A glycine lies exposed on one of the target's helices, and having no side chain, it leaves a shallow dip in the surface. Around it are small nonpolar and polar side chains, with an arginine and an aspartate farther out. The target is an archaeal iron-molybdenum cofactor-binding protein, and the binder is a helical miniprotein of 78 residues. All structures and binding effects described here come from computer prediction, not from experiments.

Target sequence: MRIIVSTINGGIDDRVNQAFGRTPTFTIVDVENEEIVDVQVVQNPGYSQPRGAGVTAAQFCIDQGAEVVIAGHFGPNSYGVLQTAGIRMVSAPPTMTVREAVEAFLRGELQGAVTSPGRHGGSHGRGMGRGMGGR

Starting binder: SMTPGEQARERLEQFRQALLAELRRSGTVSPDEYERLQKQADFIESVLKNVDEDDDIEGYIMLKVLVDLMDRIAEKNQ

Predicted structure:
């Protein structure tokens, strides 16, 4: 399994970067039998893009054979591209290192990322807003 | 005459129609596969409706990236 993590400086002890598309580096972690067997740091080609950073970064992760991508959050364009490619997206807090995030993911302790729906009224709020108008 | 953006749109619409045709076939089966194909078709539709490659270079980059991705998916399925 190949997991790619957004990082600033990179490496297994660096922290998860919040931004996916504009992260300076990706840390590529290879996992076999639930153990980390390799760690690489690469530059994110999206970082230097004036426009389309998230889409470029997503394409790069696809090209690297990622099965899972971990970041703080994903923009809607990068989310759509990664989802179309069948790549699992996972959110991790900025307090976690790459090692901690990968290990938490392997234990099933991290949730799948969702793109922000743009309003606080998703499926939970719809019921309230609609309250079936009760009338 | 067709611009590169118009060519990309036409190709993405072809992919979208191919995905919709796959969803309509009898015996296309797993709920996970159905959901995956539906999400792909919905995303392509959203891009085609909301992207203006003439006024937005990021939109043009999106069209090109999606065409390349769909071409690679099509090659793997052959």
């Amino acid at each position: 399994m190949r997991i790619i993590v957004s990082t600033i400086n990179g490496g297994i002890d660096d922290r998860v970067n919040q931004a996916f598309g504009r992260t300076p580096t990706f840390t590529i972690v290879d996992v076999e039998n639930e153990e980390i067997v390799d760690v690489q740091v690469v530059q994110n080609p999206g970082y230097s893009q004036p426009r389309g950073a998230g889409v470029t970064a997503a394409q790069f992760c696809i090209d690297q054979g990622a099965e899972v991508v971990i970041a703080g959050h994903f923009g809607p364009n990068s989310y759509g591209v990664l989802q179309t490619a069948g790549i699992r997206m996972v959110s991790a807090p900025p307090t976690m290192t790459v090692r901690e995030a990968v290990e938490a993911f392997l234990r099933g302790e991290l949730q799948g990322a969702v793109t922000s729906p743009g309003r606080h009224g998703g499926s939970h709020g719809r019921g309230m807003g609609r309250g079936m108008g009760g009338r | 005459s067709m611009t590169p953006g118009e060519q990309a749109r036409e190709r993405l619409e072809q992919f979208r129609q191919a995905l919709l045709a796959e969803l309509r076939r009898s015996g296309t089966v797993s709920p996970d596969e159905y959901e995956r194909l539906q999400k792909q078709a919905d995303f392509i539709e959203s891009v085609l409706k909301n992207v203006d490659e003439d006024d937005d270079i990021e939109g043009y980059i999106m069209l090109k990236v999606l065409v390349d991705l769909m071409d690679r998916i099509a090659e793997k399925n052959q």

At the start, the binder's second helix lays Phe43 over that glycine, target Gly80, and the adjacent Val81. Its third helix supplies a nonpolar strip of Met62, Val65 and Leu69, flanked by salt bridges to target Arg51 and Asp63. All edits are to the binder, and each mutant is compared with the reference, meaning the best design so far.

With tyrosine in place of Phe43, the first mutant is predicted to bind far worse. Phenylalanine rests against target Gly80 and Val81, whereas the mutant cannot be placed on the target with confidence. Tyrosine adds only a hydroxyl, which suggests that this patch lacks either room or a partner for it.

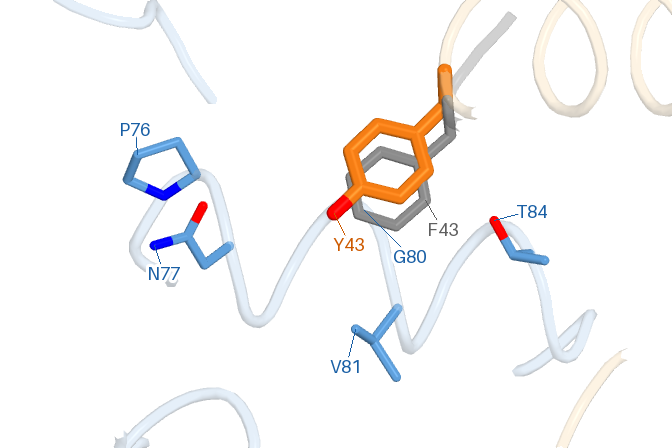
Tyrosine (orange) in place of Phe43 (gray), with target residues including Gly80 and Val81 in blue. Each close-up shows one of several predicted models, with close polar atoms joined by dashes; a bond that most other predictions lack is treated as absent in the text.

Histidine in place of Phe43 is predicted to weaken binding greatly, and the model finds no reliable arrangement of the two proteins. Histidine keeps a flat ring, but a smaller and more polar one, probably a poor cover for target Gly80 and Val81.

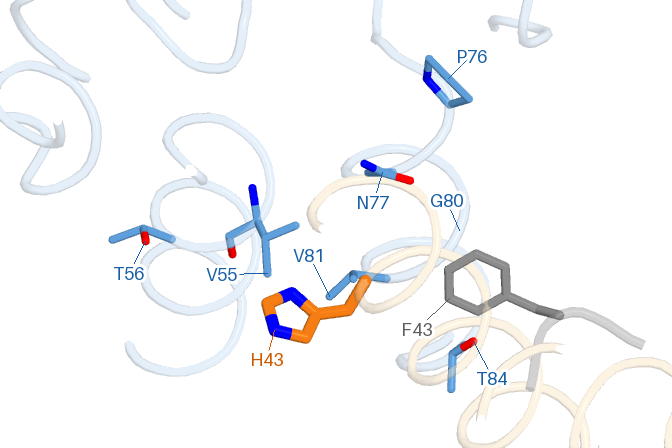
Histidine in place of Phe43, overlaid on the reference pose near target Asn77, Gly80 and Val81.

Tryptophan in place of Ile57, together with histidine in place of Ile73, is predicted to be strongly deleterious. These third-helix isoleucines respectively lean on target Arg51 and graze target Thr84. The mutant's position is uncertain, and either the added bulk or the added polarity could be responsible.

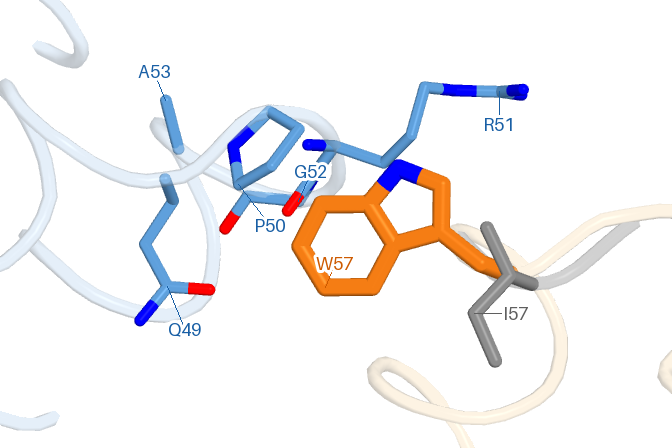
Tryptophan in place of Ile57, overlaid on the reference pose beside target Gln49, Arg51 and Gly52.

A mutant carrying serine in place of Gln40, proline in place of Phe43 and leucine in place of Ile73 is predicted to bind much worse. Gln40 donates a hydrogen bond to the backbone of target Thr84, which serine may be too short to reach. Proline removes the ring at 43 and tends to break helices. No dependable complex emerges, and the effects cannot be separated.

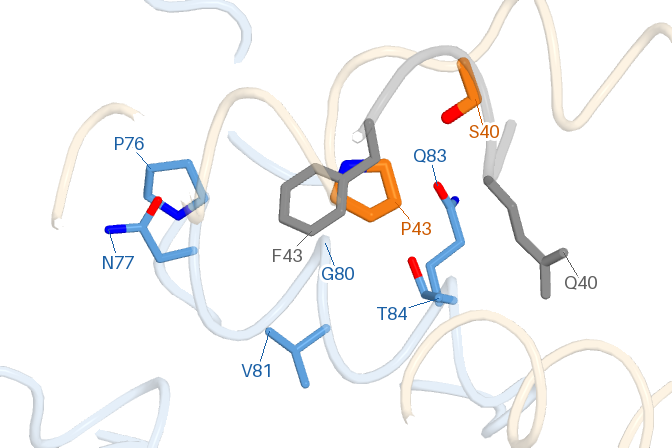
Proline in place of Phe43 and serine in place of Gln40, overlaid on the reference pose near target Gly80, Val81 and Thr84.

Combining alanine in place of Pro31, leucine in place of Phe43 and leucine in place of Ile61 is predicted to weaken binding sharply, leaving the placement unresolved. Pro31 has no lasting contact, and Ile61 only brushes the target around Val55. Losing the flat ring over target Gly80 is therefore a plausible cause, though it is not isolated here.

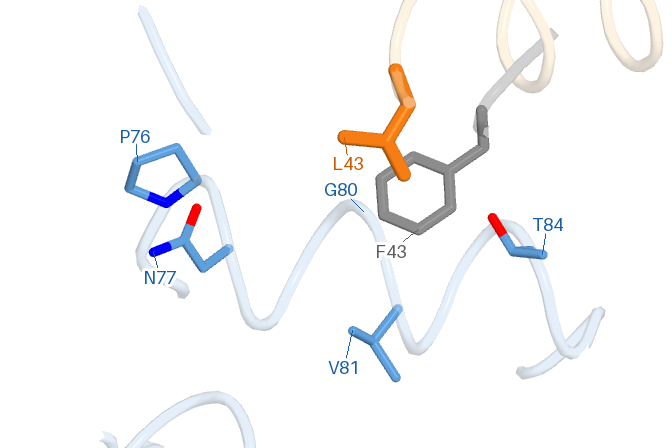
Leucine in place of Phe43, near target Gly80, Val81 and Thr84.

Histidine in place of Met62 is predicted to be highly deleterious. From the third helix, methionine nestles among target Val55, Asn77 and Val81, while the mutant has no well-defined fit. A rigid polar ring probably cannot follow that surface as a flexible nonpolar chain does.

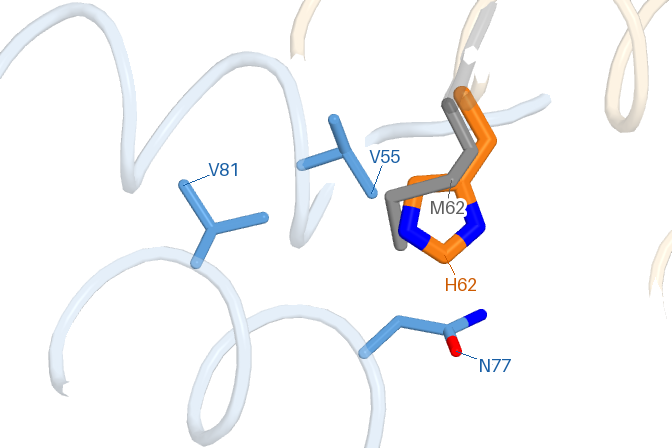
Histidine in place of Met62, overlaid on the reference pose among target Val55, Asn77 and Val81.

With arginine in place of Gln40, the design is predicted to bind better. Like glutamine, arginine lies against target Thr84 and hydrogen-bonds to its backbone, a job suited to a long side chain rich in donors. The unchanged local contacts do not explain the gain, although elsewhere binder Glu58 acquires a hydrogen bond to target Asn77. This mutant becomes the reference.

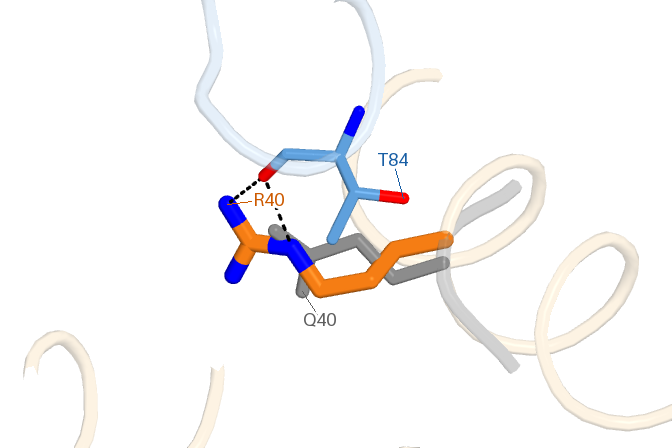
Arginine in place of Gln40, beside target Thr84.

Leucine in place of Glu58 is predicted to weaken binding severely. In the reference, this third-helix glutamate touches target Gly52 and hydrogen-bonds to Asn77. Leucine cannot make that bond and carries no charge to complement nearby target Arg51, which may be why no convincing complex appears.

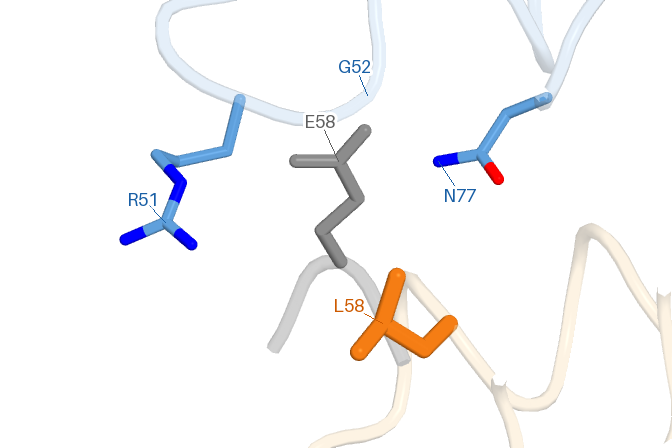
Leucine in place of Glu58, overlaid on the reference pose near target Arg51, Gly52 and Asn77.

Tyrosine in place of Phe15, glutamine in place of Ile61 and isoleucine in place of Leu69 are together predicted to be beneficial. Position 15, in the first helix, has no steady contact before or after. Gln61 keeps isoleucine's contact with target Val55 and adds a hydrogen bond to Thr56, while Ile69 meets target Ile62, Thr84 and Ala85 just as leucine did.

The binder also shifts. Its Glu58 trades the bond to target Asn77 for one to the Gly52 backbone and settles against Arg51, which binder Ile57 leaves, and binder Val65 reaches target Val81. Glutamine's new bond may help, but no single edit can take the credit. All three join Arg40 in the new reference.

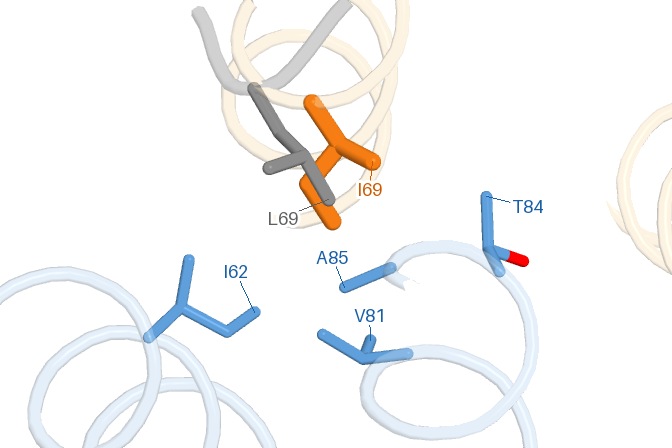
Isoleucine in place of Leu69, facing target Ile62, Val81, Thr84 and Ala85.

Asparagine in place of Glu35 with lysine in place of Arg72 is predicted to be neutral. Position 35, in the second helix, has no stable partner either way. Although the binder moves, lysine preserves the positive charge and the salt bridge to target Asp63. The reference stays as it is.

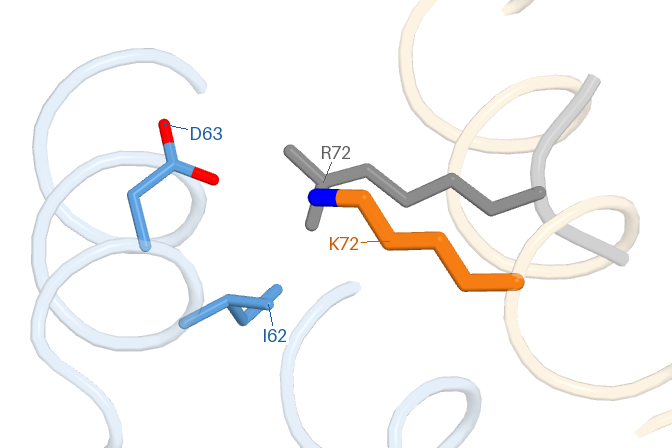
Lysine in place of Arg72, near target Ile62 and Asp63.

A mutant with lysine in place of Glu45 and valine in place of Ile69 is predicted to bind about as well as the reference. Neither residue at 45 engages the target. The shorter valine keeps target Thr84 and Ala85 but loses Ile62. Other changes may compensate: binder Gln61 bonds to the backbone of target Gly52, binder Leu66 meets target Val81, and binder Asp68 no longer sits near the like charge of target Asp63. Neither edit is kept.

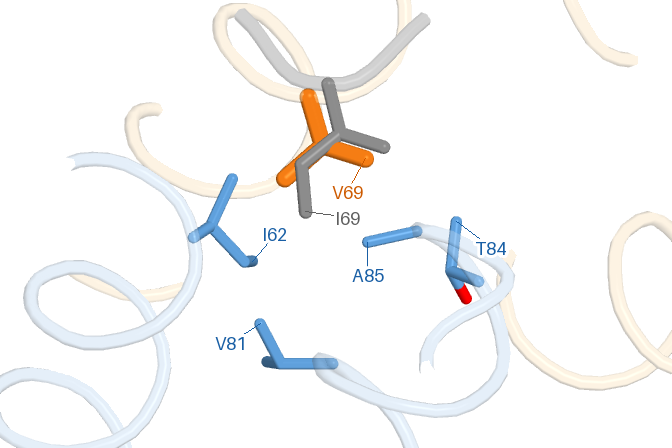
Valine in place of Ile69, facing target Ile62, Thr84 and Ala85.

Lysine in place of Gly5 plus alanine in place of Leu20 is predicted to strengthen binding. Both positions lie in the first helix, without steady target contacts before or after, so the effect is presumably indirect, perhaps through helix stability or packing within the binder. At the interface, binder Asp55 gains a salt bridge to target Arg51, and binder Gln61 takes over from Glu58 in bonding to the backbone of target Gly52. Both edits enter the reference.

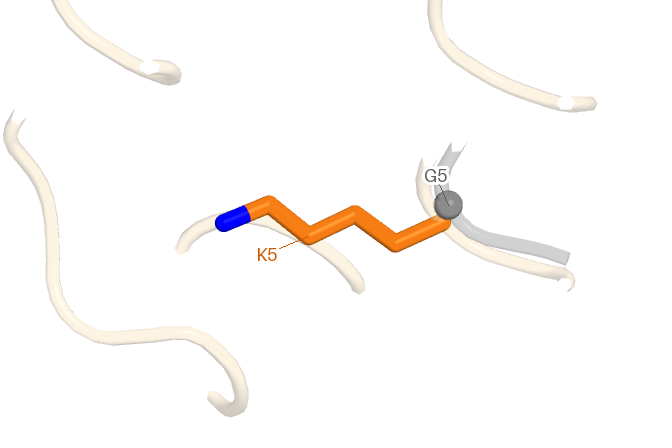
Lysine in place of Gly5, with the old binder overlaid on the new pose and no target residue close enough to show.

Glutamate in place of Phe43 is predicted to be very deleterious. The ring's contacts with target Gly80 and Val81 give way to an uncertain placement, probably because burying a charge against this nonpolar patch is costly.

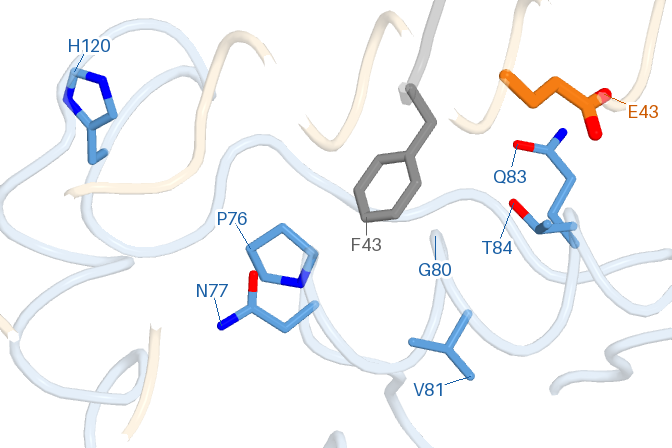
Glutamate in place of Phe43, near target Gly80, Val81, Gln83 and Thr84.

With isoleucine in place of Leu66 and proline in place of Ile69, the design is predicted to bind far worse. In the reference, Leu66 covers target Val81 and Thr84, and Ile69 covers target Ile62, Thr84 and Ala85. The mutant yields no trustworthy complex. Proline may distort the third helix, though the altered branching at 66 could also contribute.

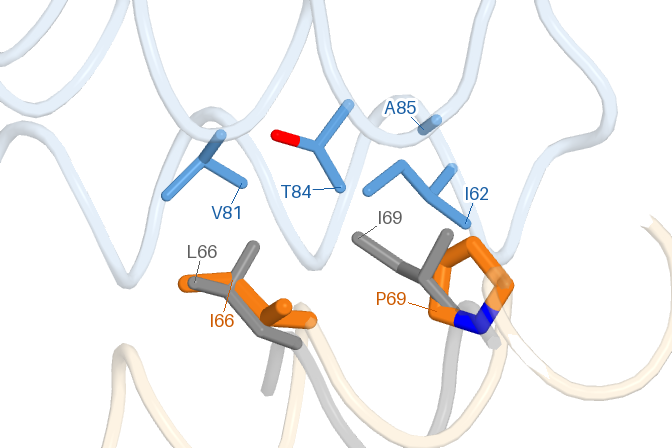
Proline in place of Ile69 and isoleucine in place of Leu66, opposite target Ile62, Val81, Thr84 and Ala85.

Glutamate in place of Arg72 is predicted to leave binding about the same. The salt bridge to target Asp63 disappears, the binder shifts, and glutamate finds no lasting partner. That bridge seems to contribute little, as is common for ion pairs at the edge of an interface. The reference keeps arginine.

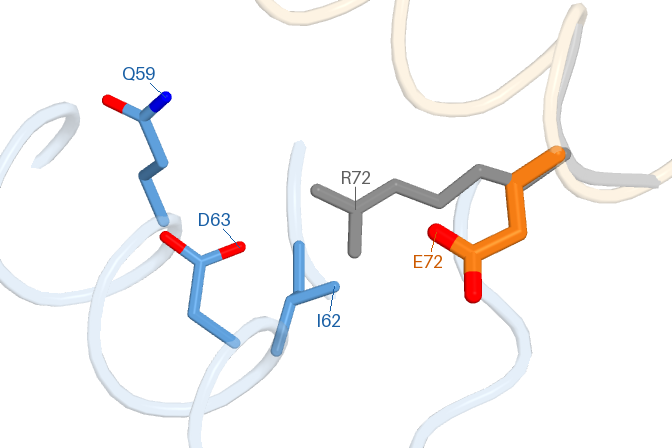
Glutamate in place of Arg72, near target Gln59, Ile62 and Asp63.

Alanine in place of Lys39 is predicted to be neutral and is not carried forward. The binder repositions, and this second-helix residue still touches target Gln83, suggesting that the contact needs neither lysine's length nor its charge.

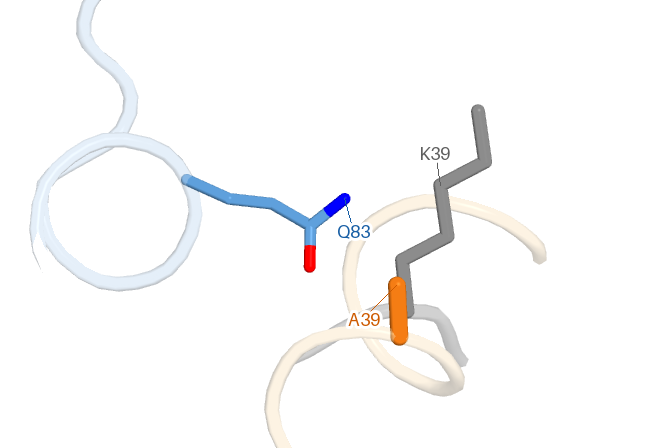
Alanine in place of Lys39, beside target Gln83.

Glutamate in place of Asp54, paired with isoleucine in place of Gln61, is predicted to make little difference to binding. Loop position 54 has no steady contact in either form. Isoleucine retains target Val55 but gives up the hydrogen bonds to Gly52 and Thr56. In possible compensation, the binder shifts so that its Ile57 meets target Arg51 and its Asp68 bonds to target Gln59. The reference is unchanged.

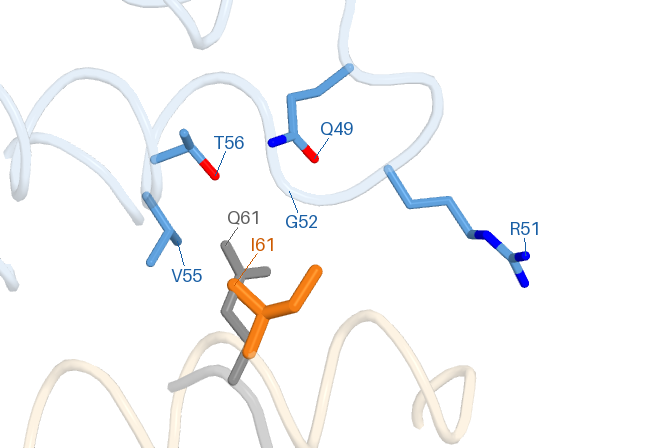
Isoleucine in place of Gln61, near target Arg51, Gly52, Val55 and Thr56.

The best design overall carries Lys5, Tyr15, Ala20, Arg40, Gln61 and Ile69. It is predicted to bind far better than the starting binder, and its interface is modelled with confidence.

Final binder: SMTPKEQARERLEQYRQALAAELRRSGTVSPDEYERLQKRADFIESVLKNVDEDDDIEGYQMLKVLVDIMDRIAEKNQ

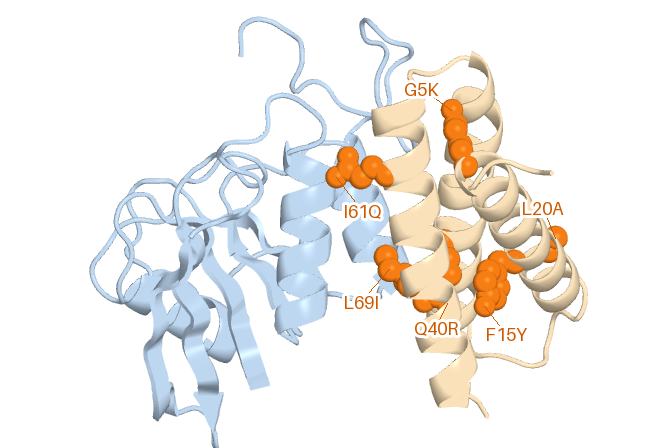
The final complex, with the target in pale blue, the binder in pale orange and the side chains that differ from the start as orange spheres.

For this target, the predictions favor a nonpolar core: phenylalanine at binder position 43 over target Gly80 and Val81, methionine at 62 among target Val55, Asn77 and Val81, and aliphatic side chains at 65, 66 and 69, with some latitude in size at 69. Around that core, they favor arginine at 40 against target Thr84 and acidic residues at 55 and 58 near target Arg51. Glutamine at 61 suits target Gly52 and Thr56, although a mutant with isoleucine there does about as well, and the positive charges at 39 and 72 appear dispensable. They argue against polar or charged replacements at 43, histidine at 62, leucine at 58 and, on the evidence of combined edits only, leucine at 43 or proline at contact positions in the helices.